# Tuning a nanobody against a bacterial toxin-antitoxin protein

The surface this nanobody covers is built from a helix face, a short stretch of strand and the loops nearby, where exposed leucines and aromatic rings lie among polar groups. It belongs to a bacterial protein, the cytotoxic translational repressor of a toxin-antitoxin stability system.

Target sequence: MSYEVKIKKKVARRLKKLPVNVQKLLFLLIEDLKADGPIQKSWSNFSPLGDDIFHCHLNYRYVACWTHRQGEIEIEVYYVGSREKAPY

Starting nanobody: QLQLVESGGGLVQAGGSLRLSCTASGRVLVAGWFRQGPGKEREFVASIDLLDDRTYYADSVKGRFTISRDNAKNTLYLQMNSLKSEDTAVYYCAKFMPDDNPEYLTDARYVDVWGKGTRVTVSS

This is the structural model for those sequences.
């Protein structure tokens, strides 16, 4: 069972401005999302933020946030950025 | 939840060698070993960050211990050579969050997940 992961256009345009190690972490998270779905207990500080909304810490400075509606295969990464400016 | 399971502990004579293993139930990018000797607090031994191949060692083990990982088996190793009685301890596998700052990769306060420990006894 696999999922489709898309990245919000705003996030995609900013990817190359992220530190290289954060880009690598995001790639690995996307692989895990495709393989295992929205629940990512192996990733640090993973938690739901609300209905259909999830996050984890990539490292101490950077977080990723994604959405997944129950019953759908699509997962959308809508934020990758500093923990300080995260939308939660 | 992510689980870490250690093995390979046991009794060994001073000067001998022992290899500890730690198997993870999921993805681990930065991991290491701590130890707790009799009557002592848990102390850092070694860690490895596989994203950039950085390794860190406590001064007391440099040159004697080597940390490594087999990604295909999700397994972390600690090769312990030239063992001393002072190395007698319970050894704990530990998972960290990745970070550029070494303090976050060598300090027990920043460990996400601990294993249950494996005992190493070094006899003289």

All structures and binding outcomes here are computer predictions, not measurements. Residues are numbered sequentially along each chain, without an antibody numbering scheme.

At the start, binder R27 and L29 rested on target L28 and W43, with R27 also forming salt bridges to target E31 and D32. The binder's long CDR3 loop and its flanks, from K95 to D112, covered target N21, L25, S42, S44, H57, N59 and Y60. Each step mutated the current lead, meaning the best nanobody so far.

## Step 1: L51V

Under L51V, predicted affinity hardly moved. Leucine had grazed L25 and L28 on the target helix, while the shorter valine settled against target K24. The trade appeared even, and the starting design remained the lead.

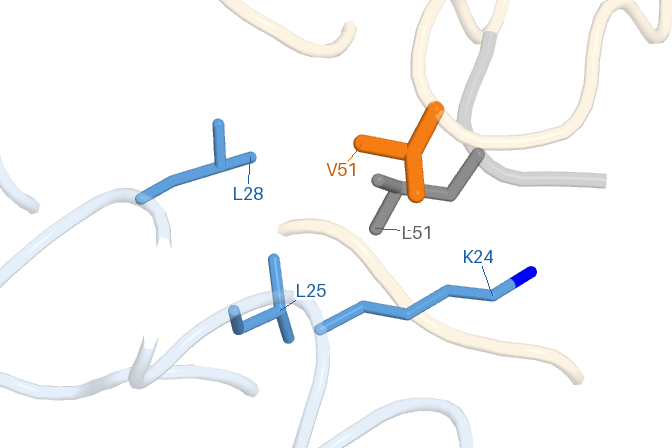
L51V beside target K24, L25 and L28, with the old side chain gray, the new one orange and target residues blue. Throughout, dashed lines are the polar contacts of just the one model drawn; the discussion ignores those that don't recur across predictions.

## Step 2: M97E/Y104F

With M97E/Y104F applied, predicted binding fell sharply. Binder M97 had spanned target S44, H57, N59 and Y60, and binder Y104 had also leaned on that tyrosine. The mutant could not be placed reliably. Burying a charge at 97 is a plausible cause, though the lost hydroxyl at 104 may have contributed.

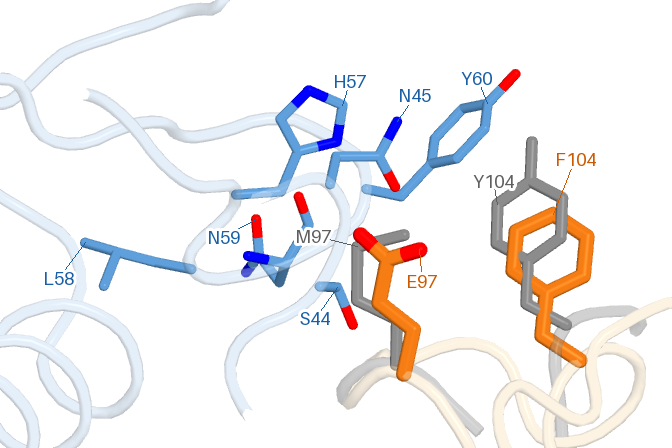
M97E/Y104F with target S44, H57, N59 and Y60.

## Step 3: R27L/M97L

Per the model, R27L/M97L probably impaired recognition severely, leaving no trustworthy bound structure. Leucine cannot reproduce arginine's salt bridges to target E31 and D32, and its branched shape may fit poorly where flexible methionine lay. Either mutation could have been responsible.

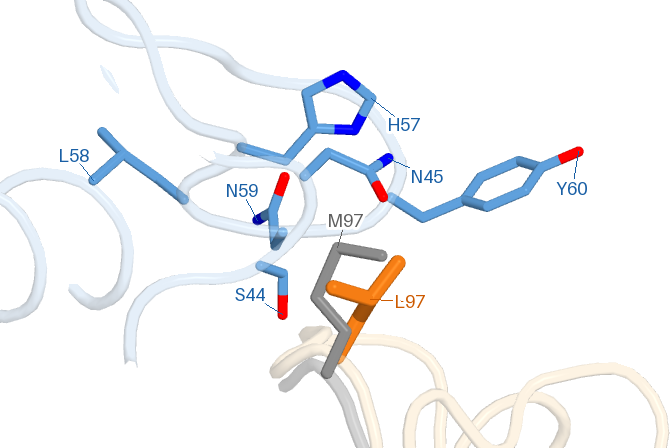
M97L with target S44, H57, N59 and Y60.

## Step 4: L51W

The binder bearing L51W underperformed the current lead in the prediction. Leucine had only brushed target L25 and L28. The bulky indole may have crowded the helix, but the mutant's placement was too uncertain to tell.

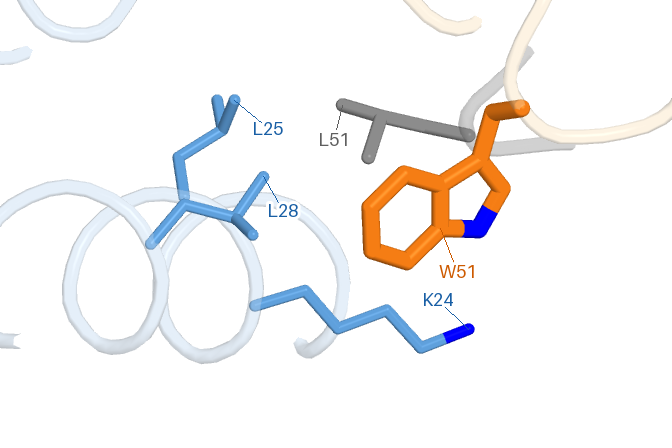
L51W beside target K24, L25 and L28.

## Step 5: R27K/L29F

The R27K/L29F mutant looked like a setback in the model, with no dependable binding geometry. Both original residues had touched target L28 and W43. Lysine keeps the charge but lacks arginine's flat guanidinium group, and phenylalanine is larger than leucine, so either might have spoiled the fit.

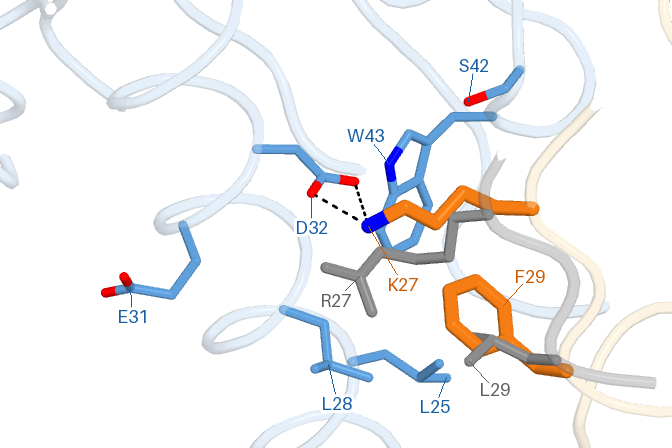
R27K/L29F with target L28, E31, D32 and W43.

## Step 6: D52E/D112E

Under D52E/D112E, predicted affinity moved upward. Binder D52 had made no consistent contact, whereas E52 just reached target N21 and K24. Binder E112 kept aspartate's hydrogen bond to target S44 and added packing against it. Longer reach with the same charge probably helped, though neither mutation was tested alone. Both were carried forward.

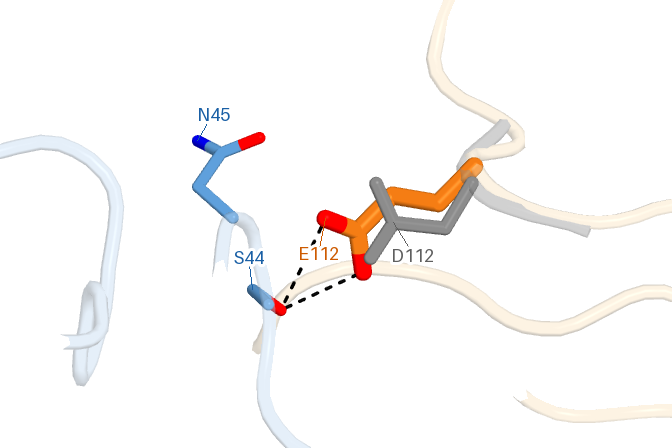
D112E beside target S44 and N45.

## Step 7: L29G

With L29G applied, modelled binding was reduced. Glycine gave up leucine's contacts with target L28 and W43, presumably leaving that hydrophobic patch uncovered. Binder M97 also lost touch with target S44.

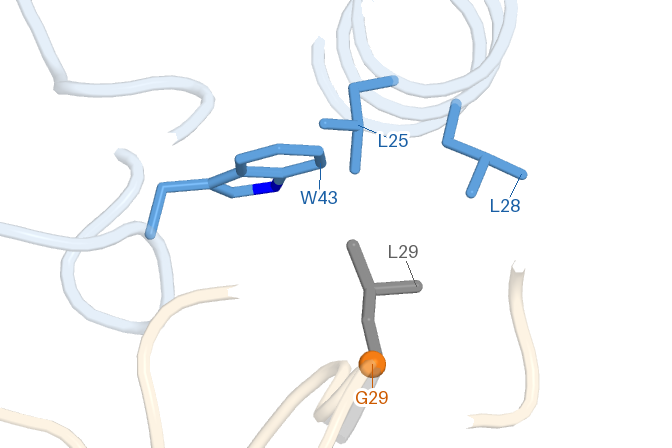
L29G with target L25, L28 and W43.

## Step 8: L29W/Y110M

According to the model, L29W/Y110M probably weakened recognition. Tryptophan kept target L28 but lost W43, while binder position 110 only skimmed target Y60 before and after. Binder R27 also left target L28 and W43, and binder D100 lost its hydrogen bond to target N21. Excess bulk at 29 is one possible explanation, but Y110M may share the blame.

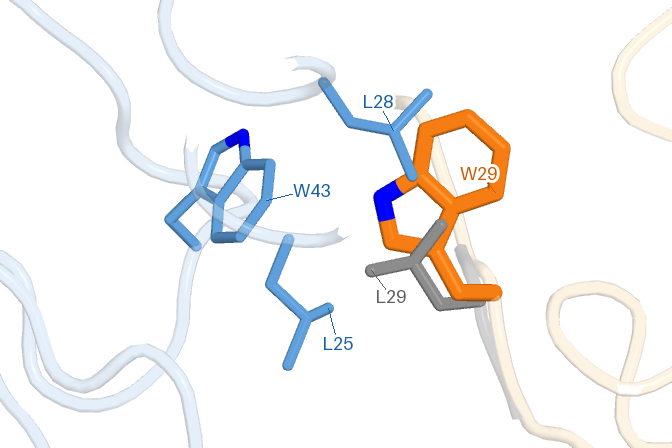
L29W with target L25, L28 and W43.

## Step 9: M97Y

The binder bearing M97Y fell short of the current lead in predicted binding. Tyrosine preserved methionine's contacts with target S44, N59 and Y60 and added a hydrogen bond to N45. However, binder R27 separated from target L28 and W43, and binder D99 from target Y60. Accommodating the rigid ring may have cost more than the new bond repaid.

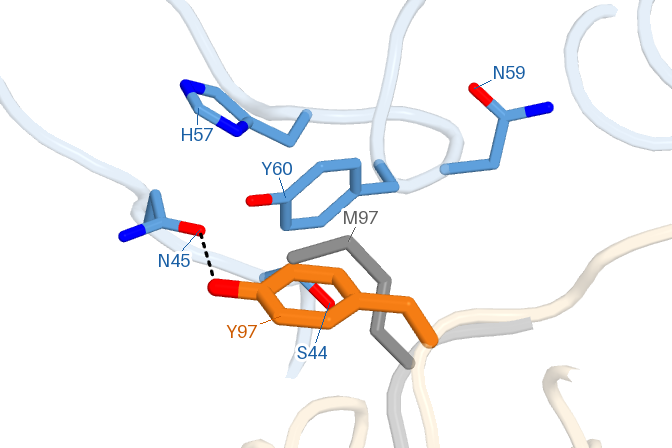
M97Y with target S44, N45, N59 and Y60.

## Step 10: L29H

The L29H mutant looked like a loss in the prediction. Histidine touched target L28 and W43 as leucine had, although binder R27 slipped off both. A polar imidazole is probably a poorer partner for this greasy patch, even when it reaches the same residues.

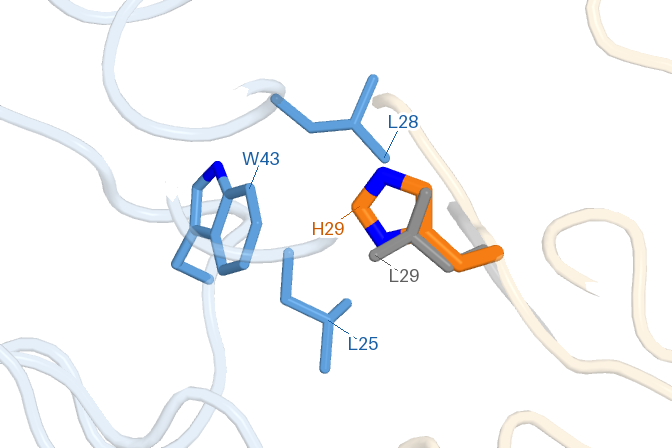
L29H with target L25, L28 and W43.

## Step 11: G26L

Under G26L, computed affinity rose. Glycine had scarcely met target S42, whereas leucine lay against both K41 and S42 in that loop. Binder D100 also gained packing against target N21. The added coverage apparently outweighed the loss of binder R27's contacts with target L28 and W43, and of binder K95's hydrogen bond to the target S42 backbone. G26L joined the lead.

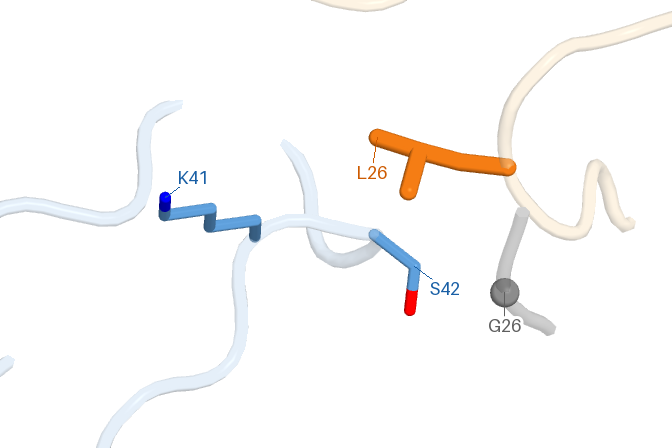
G26L beside target K41 and S42.

## Step 12: L51N

With L51N applied, binding was expected to weaken. Leucine in this lead sat against target L25, and asparagine touched both K24 and L25. The wider contact did not pay, perhaps because the amide shed water without finding a hydrogen-bond partner on the target.

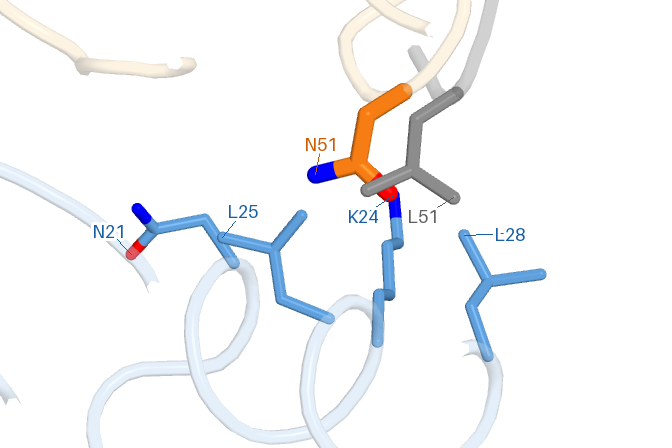
L51N with target N21, K24, L25 and L28.

## Step 13: R27I/D100S

Per the model, R27I/D100S probably damaged recognition badly, and no convincing complex emerged. Binder R27 had supplied a salt bridge to target D32 and a hydrogen bond to target S42, neither possible for an isoleucine side chain. Binder D100 had rested on target N21, so shortening it may also have mattered.

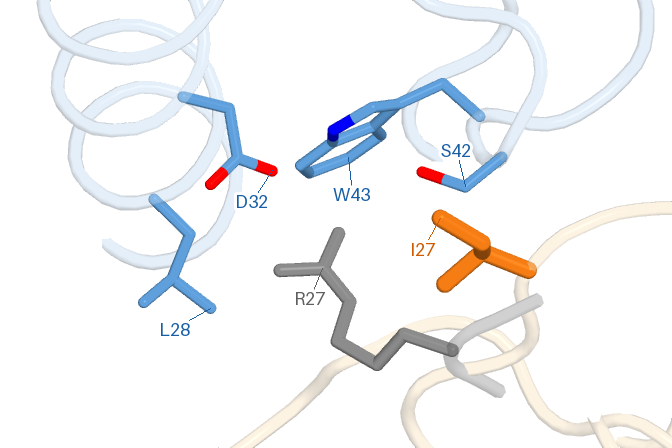
R27I with target L28, D32, S42 and W43.

## Step 14: P98G

The binder bearing P98G trailed the current lead by a wide predicted margin. Proline's contact with target L25 gave way to a hydrogen bond between the backbones of glycine and target Y60. Binder L26 lost target K41, although binder R27 regained target L28 and binder D100 its hydrogen bond to target N21. Proline likely provided both hydrophobic contact and loop stiffness, which glycine could not replace.

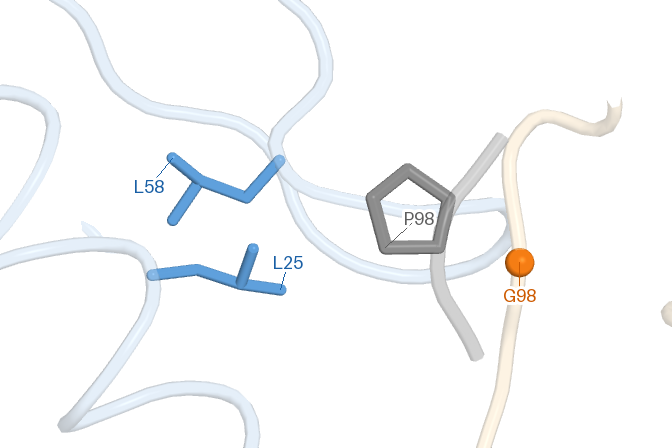
P98G with target L25 and L58.

## Step 15: L51V

The L51V mutant looked like an improvement in the model and became the lead. Where leucine had contacted target L25, valine met both K24 and L25. Elsewhere, binder L29 gained contact with target W43, binder D99 with target Y60, and binder E52 hydrogen-bonded to target N21.

The same mutation had been neutral in step 1, before G26L, D52E and D112E were present. Its value thus seemed to depend on the background, possibly on neighbouring E52.

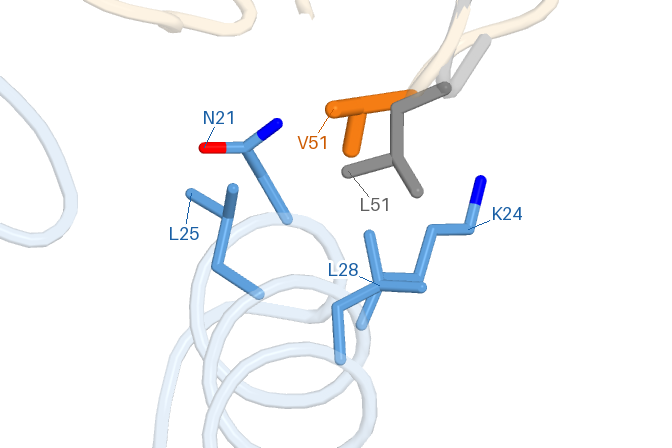
L51V with target N21, K24, L25 and L28.

## Step 16: D99S/Y110G

Under D99S/Y110G, predicted affinity moved downward. Binder D99 had touched target N59 and Y60 and hydrogen-bonded to the latter's backbone, but serine kept only the Y60 packing. Binder Y110 had held target Y60 through packing and its own backbone hydrogen bond, while glycine merely grazed it. Binder E52, K95 and M97 lost interactions too, suggesting that the pair loosened the wider interface.

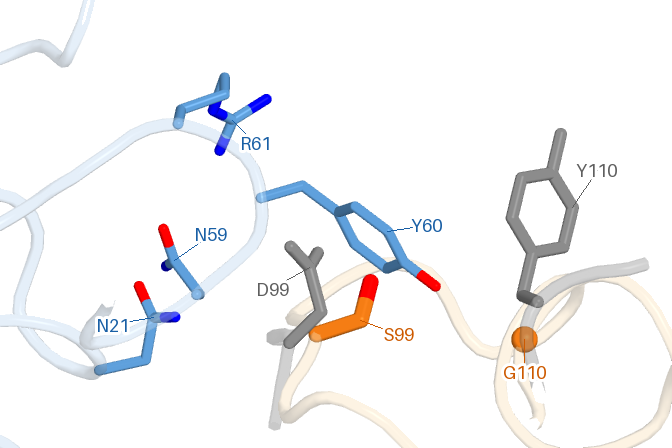
D99S/Y110G with target N21, N59, Y60 and R61.

## Step 17: Y104H

With Y104H applied, computed binding was reduced. Tyrosine had leaned on target Y60, whereas histidine found no lasting contact. Binder D99 and Y110 also lost their hydrogen bonds to that residue, and D99 its packing there. The larger ring may have helped organize this whole cluster.

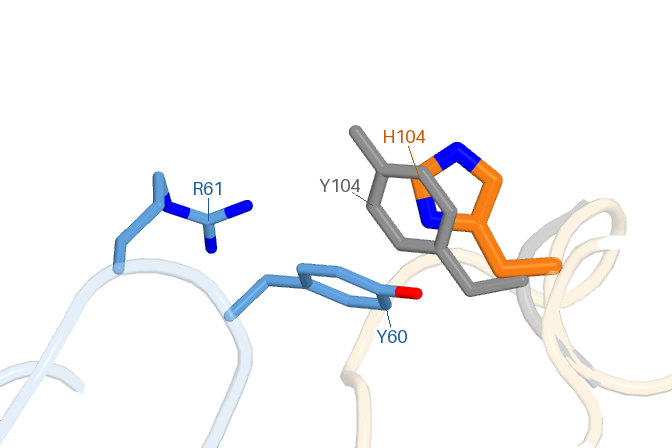
Y104H beside target Y60 and R61.

## The final design: G26L/L51V/D52E/D112E

The lead from step 15 ranked best overall, with predicted binding far better than the start and a confidently modelled interface.

Final sequence: QLQLVESGGGLVQAGGSLRLSCTASLRVLVAGWFRQGPGKEREFVASIDLVEDRTYYADSVKGRFTISRDNAKNTLYLQMNSLKSEDTAVYYCAKFMPDDNPEYLTDARYVEVWGKGTRVTVSS

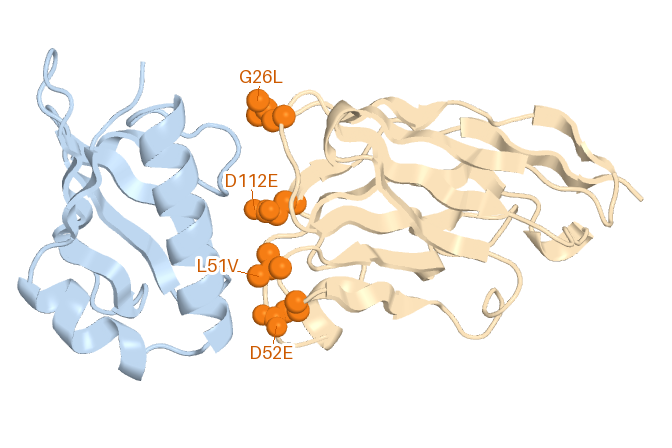
The final complex, with the target pale blue, the binder pale orange and the side chains changed by G26L/L51V/D52E/D112E as orange spheres.

## What this target wants from a binder

Along the target helix, the predictions favor modestly sized nonpolar side chains: binder L29 on target L28 and nearby W43, binder V51 on target K24 and L25, and binder P98 on target L25. Charged residues flank them, with salt bridges from binder R27 to target D32 and from binder E52 to target K24. Binder E52 and D100 both meet target N21.

At the target's K41 to S44 loop, they favor leucine at binder position 26 and hydrogen bonds from binder K95 and E112 to target S44. Flexible binder M97 links that loop to the target strand, while binder D99 and the aromatic Y104 and Y110 surround target Y60.

The predictions argue against glycine or histidine at binder position 29, tryptophan or asparagine at 51, tyrosine at 97, histidine at 104 and especially glycine at 98. Replacing binder R27, D99, D100 or Y110 also looks risky, although each was changed only alongside another mutation.